# Tuning a Helical Minibinder Against an LprI Domain Protein

Our target is a lysozyme inhibitor LprI N-terminal domain-containing protein from Alteromonadaceae. The site is mostly helical, with aromatic side chains among charged ones and an arginine on a nearby loop.

Target sequence: MLLLAPLASQAAPSAKDIETSCKNASTRSVTYSMCLDEKLKTTQTSYDAWIQSREIELEKVAKDTGRESIIYEFKKSNDFYKQFIESQCRRVFFENQSKGNAADRYRVCKIRQMLSRIEQMEQEAE

Starting binder, 64 residues: NAIKQLIKIAKKHIKKLKKKEKKLEKEYAKTGSKDVRQELQVTRSDIGIAKAILKELKKLLREQ

Here is the predicted structure of the unmutated complex.
């Protein structure tokens, strides 16, 4: 069962599309941040769901073929990607700390990296 | 040590945000303003982000 709606005719929005959309819908800086926060929560949920779905699928493949390295390396790559997100987005946060938008830049950074990983998993599952 | 320096910066940032939160709580109590409530919500979310970053840095320091 697919946890995400089948929108095969429509590509998922990029982080830039999300940023632009939140700016266009915003009349003030606080509403931009609220919009990004909601998009981050939605993206996080989708990212977690994709990881879980792929783990279940690859765990079955590993069991059926006897090749445990299939699921082991996938889990390992997920841990490395989480560490990458943490490091890259902390850098973005501190780069922007004096500008007053560090948290928003952090939100966009995480959205971008999680969407990129989702796209990779989508392509691999095809 | 660079990690300890970033921890100090994050702690100062959190302290500044908590002062802003306290100010907004007082303003909301006086006015009931929806705009103030929204700004308070965002400020609390920003505090959460800064605290998560601080937690990550403390973990890195222990792992060195």
């Amino acid at each position: 069962m697919l946890l995400l709606a089948p929108l095969a005719s429509q590509a998922a929005p990029s982080a830039k599309d999300i940023e632009t959309s939140c700016k266009n819908a915003s009349t003030r800086s606080v509403t931009y941040s609220m919009c990004l926060d909601e998009k981050l929560k939605t993206t996080q949920t989708s990212y977690d769901a994709w990881i879980q779905s792929r783990e279940i699928e690859l765990e079955k493949v590993a069991k059926d073929t006897g090749r445990e390295s299939i699921i082991y390396e996938f889990k390992k790559s997920n841990d490395f990607y989480k560490q990458f997100i943490e490091s890259q987005c902390r850098r973005v946060f501190f780069e922007n700390q004096s500008k007053g938008n560090a948290a928003d830049r952090y939100r966009v950074c995480k959205i971008r990296q999680m969407l990129s990983r989702i796209e990779q998993m989508e392509q691999e599952a095809e | 040590n660079a990690i300890k320096q970033l921890i100090k910066i994050a702690k100062k940032h959190i302290k500044k945000l908590k002062k802003k939160e306290k100010k907004l709580e007082k303003e909301y109590a006086k006015t009931g303003s929806k705009d103030v409530r929204q700004e308070l919500q965002v400020t609390r979310s920003d505090i959460g982000i800064a605290k998560a970053i601080l937690k990550e840095l403390k973990k890195l320091l222990r792992e060195q």

Nothing here is measured: every structure and binding effect is a computational prediction. We compare each design with the parent, meaning the best design so far. Substitutions are always in the binder, whose second helix makes most of the contacts.

## 1. Ile53 to Val

We begin with Ile53 to Val, which is predicted to destabilize the complex greatly. On helix 2, Ile53 packs against the target's Arg90, Phe93, Phe94 and Tyr106. Valine, one carbon smaller, no longer reaches Tyr106. Although binder Ile49 picks up target Ala103, this aromatic cluster seems to need the longer side chain.

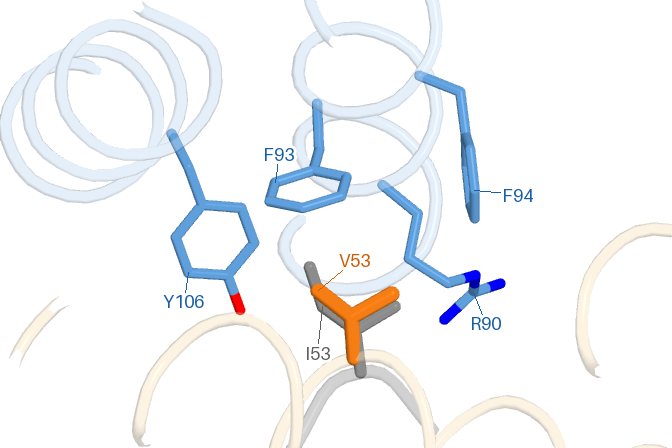
Ile53 to Val beside target Arg90, Phe93, Phe94 and Tyr106, with the old side chain gray, the new one orange and target residues blue. Only one of the repeated predictions is pictured each time, with dashes for its possible hydrogen bonds; only those that persist from model to model count as bonds in the text.

## 2. Gln38 to Trp

With Gln38 to Trp, the modelled interface deteriorates sharply. Gln38, early in helix 2, hydrogen-bonds to target Arg28 and rests against Met34. The variant cannot be placed reliably, so we can only infer that a bulky ring substitutes poorly for that polar contact.

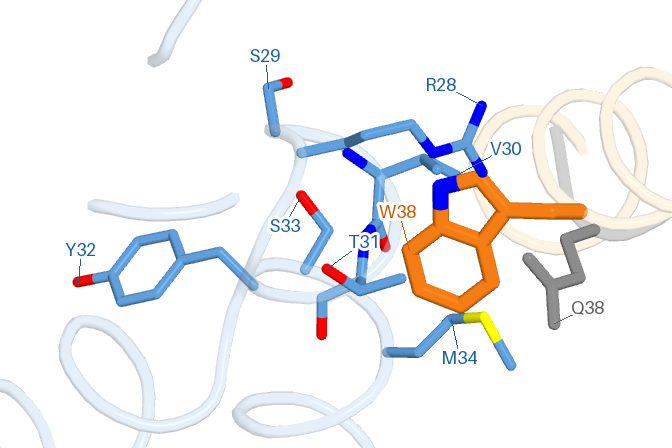
Gln38 to Trp, laid onto the parent's pose, near target Arg28 and Met34.

## 3. Leu6 to Phe, Ile53 to Val, Leu57 to Ala

Combining Leu6 to Phe, Ile53 to Val and Leu57 to Ala gives a design predicted to bind far more weakly. All three original residues touch target Phe94, with Leu6 reaching it from helix 1. No dependable pose emerges. Val53 is already costly alone, so we cannot judge the other two.

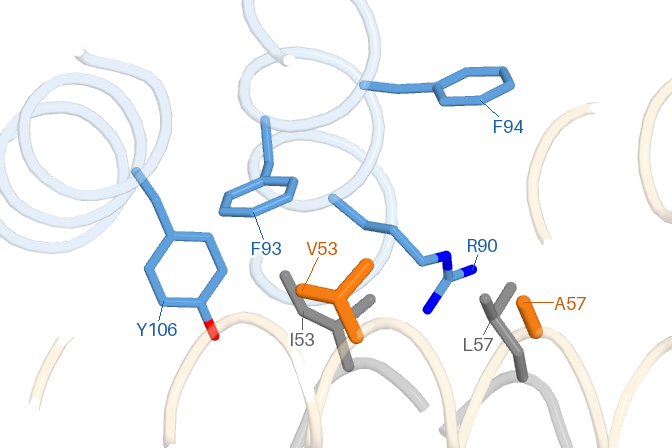
Ile53 to Val and Leu57 to Ala with target Arg90, Phe93, Phe94 and Tyr106.

## 4. Gln38 to Met, Glu39 to Trp, Asp46 to Pro

Next come Gln38 to Met, Glu39 to Trp and Asp46 to Pro, together predicted to destabilize the complex severely. The pose is uncertain. Glu39 only grazes target Val30, but the other substitutions remove the parent's hydrogen bond to target Arg28 and salt bridge to Arg107. Proline may also disrupt helix 2.

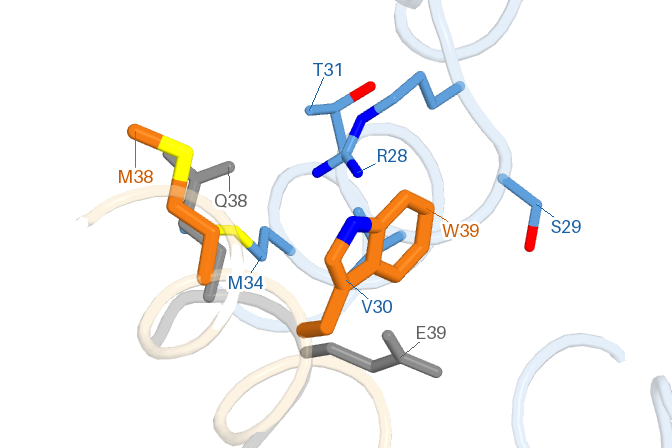
Glu39 to Trp and Gln38 to Met, laid onto the parent's pose, near target Arg28, Val30 and Met34.

## 5. Gln38 to Leu, Leu57 to Gln, Leu60 to Phe

Under Gln38 to Leu, Leu57 to Gln and Leu60 to Phe, the modelled interface deteriorates badly. Again there is no trustworthy pose. Leucine cannot hydrogen-bond to target Arg28, and glutamine makes a hydrophobic contact with Phe94 polar; either could matter. The original Leu60 hardly reaches target Arg90.

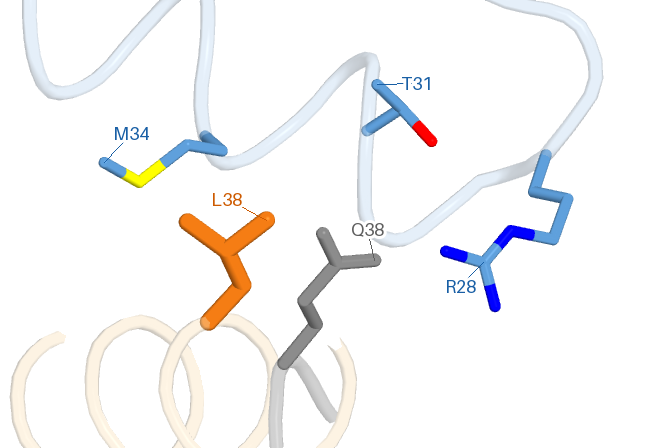
Gln38 to Leu with target Arg28, Thr31 and Met34.

## 6. Ala52 to His

Ala52 to His is predicted to stabilize the complex. Alanine, on helix 2, makes no lasting target contact. Histidine reaches target Glu86, packing against it and forming a hydrogen bond, which plausibly explains the gain. Binder Glu39 also settles against target Val30. This design becomes the parent.

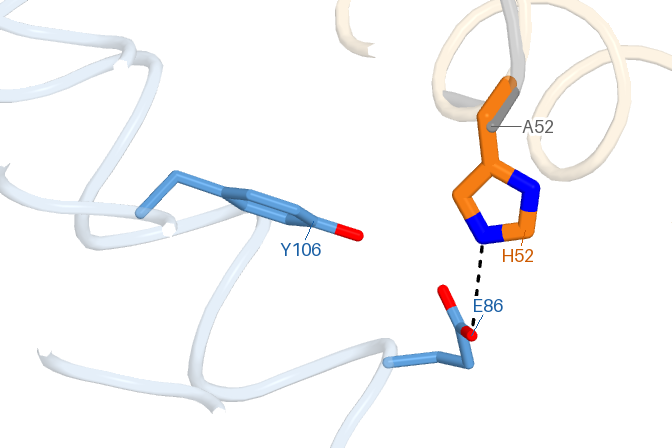
Ala52 to His with target Glu86 and Tyr106.

## 7. Gln38 to Glu, Glu39 to Asp, Leu60 to Met

With Gln38 to Glu, Glu39 to Asp and Leu60 to Met, the binder is predicted to bind more tightly. Glu38 turns the hydrogen bond with target Arg28 into a salt bridge and keeps Met34. Asp39 trades target Val30 for a bridge to that same arginine, while Met60 stays peripheral. Charge pairing is the likely reason, though no substitution is isolated. All three carry forward into the new parent.

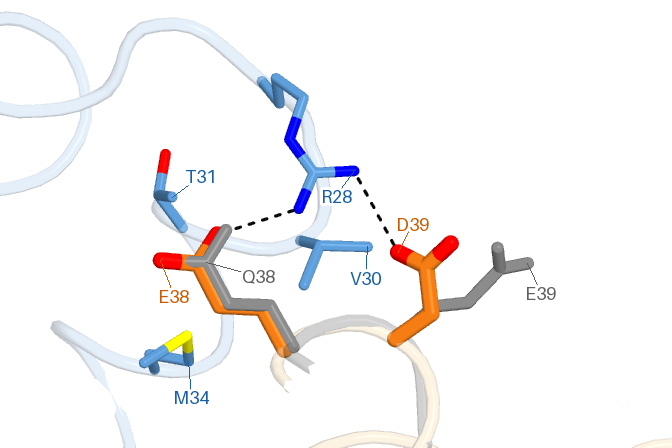
Gln38 to Glu and Glu39 to Asp with target Arg28, Val30 and Met34.

## 8. His13 to Tyr, Asp35 to Ser, Asp39 to Glu

His13 to Tyr, Asp35 to Ser and Asp39 to Glu leave predicted binding about the same. Tyr13, on helix 1, keeps target Phe93 but loses the hydrogen bond to Gln97. Positions 35 and 39 give up their bridges to target Arg28, while binder Ala10 gains Phe94. Perhaps binder Glu38 suffices for the arginine. We keep the parent.

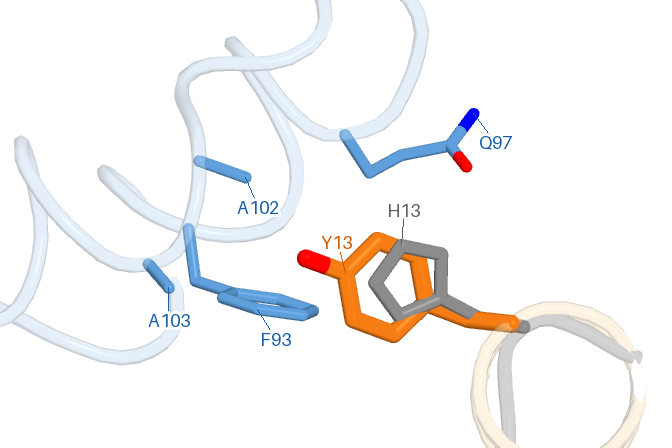
His13 to Tyr near target Phe93 and Gln97.

## 9. Glu56 to Asp

For Glu56 to Asp, the modelled interface is essentially unchanged. The shorter acid, late in helix 2, stops packing against target Glu86 but remains near its negative charge and still bridges to Arg90. That packing appears dispensable, and the parent stays.

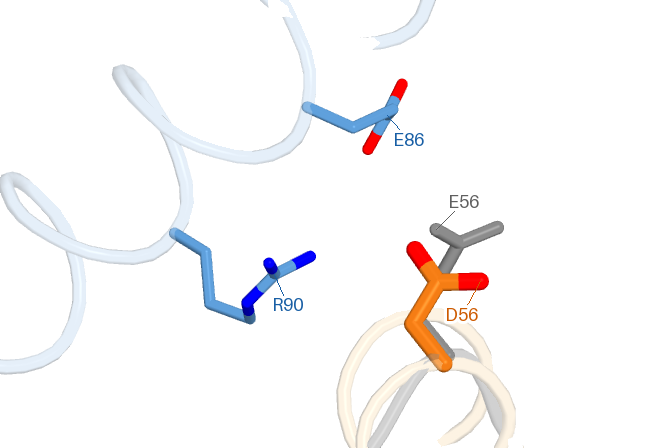
Glu56 to Asp with target Glu86 and Arg90.

## 10. Met60 to Lys

Met60 to Lys has little predicted effect on stability. Methionine only brushes target Arg90, and lysine puts a like charge nearby. At the end of the helix, the flexible side chain can probably escape into solvent. Met60 remains.

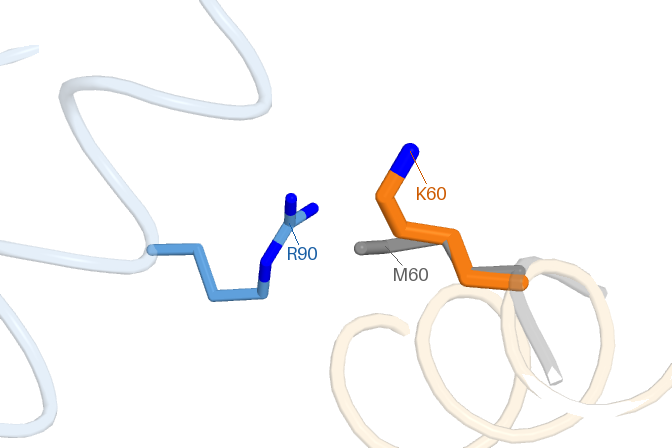
Met60 to Lys near target Arg90.

## 11. Ile9 to Val, Asp35 to Pro, Glu38 to Tyr

Taken together, Ile9 to Val, Asp35 to Pro and Glu38 to Tyr are predicted to destabilize the complex greatly. Val9 preserves contact with target Phe94 and Gln97. However, Pro35 scarcely meets target Arg28, Tyr38 packs against Ser29 and Met34, and binder Asp39 loses its bridge too. Binder Val42 also leaves target Val30. Unlike design 8, this strips Arg28 of all its acidic partners, a likely cause.

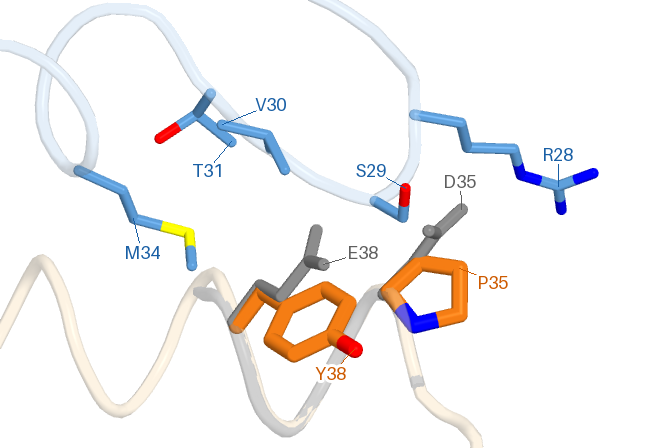
Glu38 to Tyr and Asp35 to Pro with target Arg28, Ser29 and Met34.

## 12. Asp39 to Asn, Val42 to Ile, Ser45 to Lys

The design with Asp39 to Asn, Val42 to Ile and Ser45 to Lys is predicted to bind more weakly. Asn39 exchanges the bridge to target Arg28 for contact with Val30; Ile42 retains Val30, Ser33 and Met34. Lys45 replaces serine's hydrogen bonds to target Asp37 and Arg107 with a bridge to Asp37, but approaches positively charged Lys41. That trade may be unfavorable, though it is not tested alone.

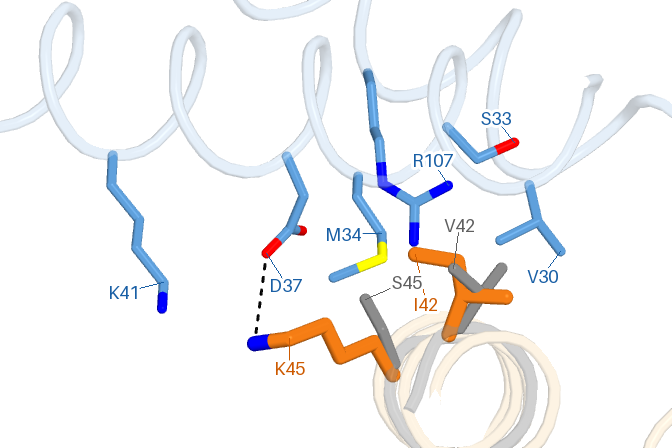
Val42 to Ile and Ser45 to Lys with target Val30, Met34, Asp37, Lys41 and Arg107.

## 13. Asp35 to Asn

After Asp35 to Asn, predicted binding holds steady. The amide gives up the salt bridge to target Arg28, while the packing and backbone hydrogen bond persist. With binder Glu38 and Asp39 nearby, this charge seems redundant. The parent is retained.

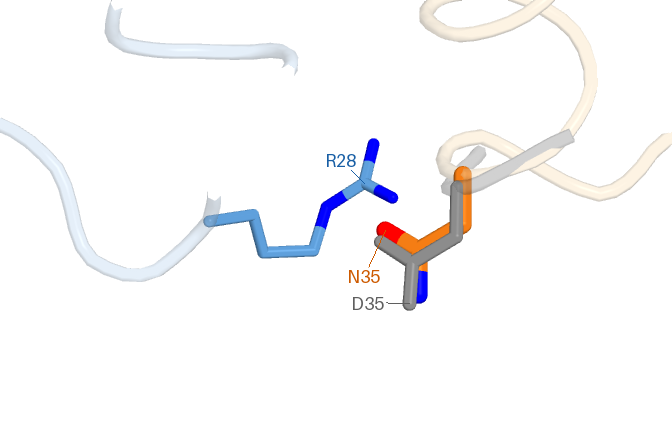
Asp35 to Asn beside target Arg28.

## 14. Asp46 to Phe, Glu56 to Arg, Met60 to Leu

When we combine Asp46 to Phe, Glu56 to Arg and Met60 to Leu, the modelled interface deteriorates drastically. The binder adopts another pose, with Phe46 against target Pro13, Ile18, Thr42 and Thr43, and both Arg56 and Leu60 by Glu57. Losing the acids that pair with target Arg107 and Arg90 plausibly undermines the original arrangement.

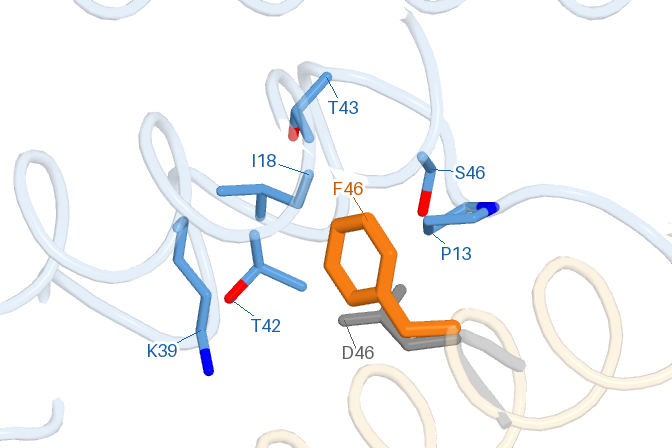
Asp46 to Phe, with the old binder laid onto the new pose, near target Pro13, Ile18, Thr42 and Thr43.

## 15. His13 to Val, Asp39 to Glu, Glu56 to Gln

His13 to Val, Asp39 to Glu and Glu56 to Gln produce no clear change in predicted stability. Val13 largely withdraws from target Phe93 and Gln97, and Glu39 leaves Arg28 for Val30. Gln56 hydrogen-bonds to target Glu86 and Arg90, shedding both a repulsion and a salt bridge. Gains and losses may cancel; the parent stays.

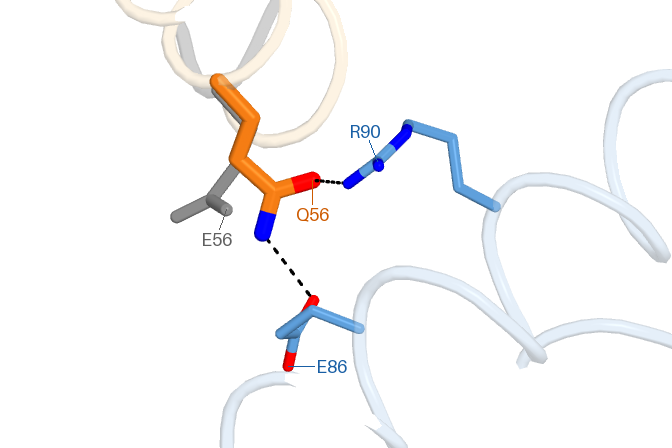
Glu56 to Gln with target Glu86 and Arg90.

## 16. Glu38 to Ile, Val42 to Ile, Ile53 to Tyr

With Glu38 to Ile, Val42 to Ile and Ile53 to Tyr, we get a design predicted to bind far more weakly. The binder lies roughly reversed: Ile38 and Ile42 meet the target's aromatic cluster, while Tyr53 reaches Ser26 and Thr31. Losing the bridge to target Arg28 and crowding the cluster with tyrosine could each disfavor the parent's pose.

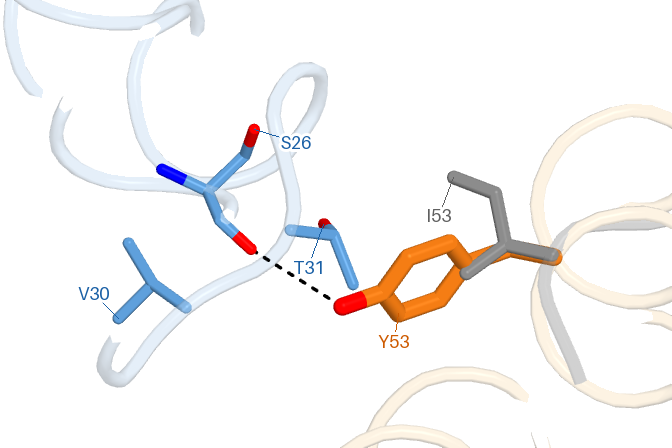
Ile53 to Tyr, with the old binder laid onto the new pose, near target Ser26, Val30 and Thr31.

## 17. Ile49 to Ala

Ile49 to Ala is predicted to destabilize the complex severely. Isoleucine, in the middle of helix 2, packs against target Phe93, Tyr106 and Arg107; alanine holds none of them. Binder Glu56 also loses its bridge to target Arg90, suggesting that the missing bulk unsettles the helix's fit farther along.

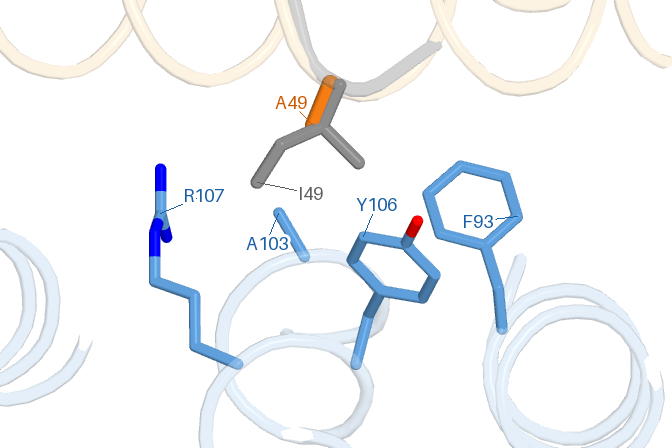
Ile49 to Ala with target Phe93, Tyr106 and Arg107.

## 18. Ala50 to Leu

Ala50 to Leu leaves the modelled interface about as good as before. Leucine packs against target Phe93, which alanine only skims, and binder His13 adds packing against Gln97. The contacts do not explain why this brings no gain. We keep the parent.

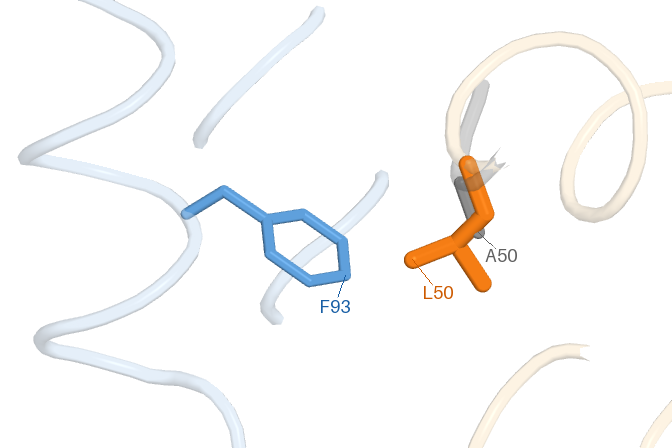
Ala50 to Leu beside target Phe93.

## What the target wants

The best overall is design 7, carrying Gln38 to Glu, Glu39 to Asp, Ala52 to His and Leu60 to Met. It is predicted to bind far more tightly than the starting binder, with a confidently modelled interface.

Final sequence: NAIKQLIKIAKKHIKKLKKKEKKLEKEYAKTGSKDVREDLQVTRSDIGIAKHILKELKKMLREQ

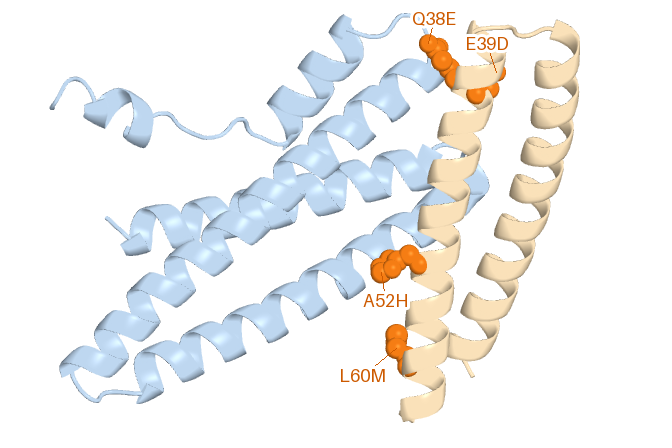
The final complex, with the target pale blue, the binder pale orange and side chains that differ from the start as orange spheres.

The predictions favor binder Ile49 and Ile53 against the target's aromatic cluster; shrinking either is costly. Binder Leu6, Ile9 and Leu57 add hydrophobic contact with target Phe94, and Val42 covers Val30 and Met34, though none is tested alone.

Around that core, they favor polar partners: an acid at binder position 38 for target Arg28, supported by positions 35 and 39, and histidine at 52 for target Glu86. Binder Ser45 and Asp46, facing target Arg107, seem worth keeping, on evidence from combined substitutions only. Position 56 accepts an acid or, in combination, an amide, while 13, 50 and 60 tolerate the replacements seen in the neutral designs.

The predictions argue against hydrophobic or aromatic residues at 38 and, less certainly, against proline in helix 2, lysine at 45, or removing the acids at 46 and 56 together.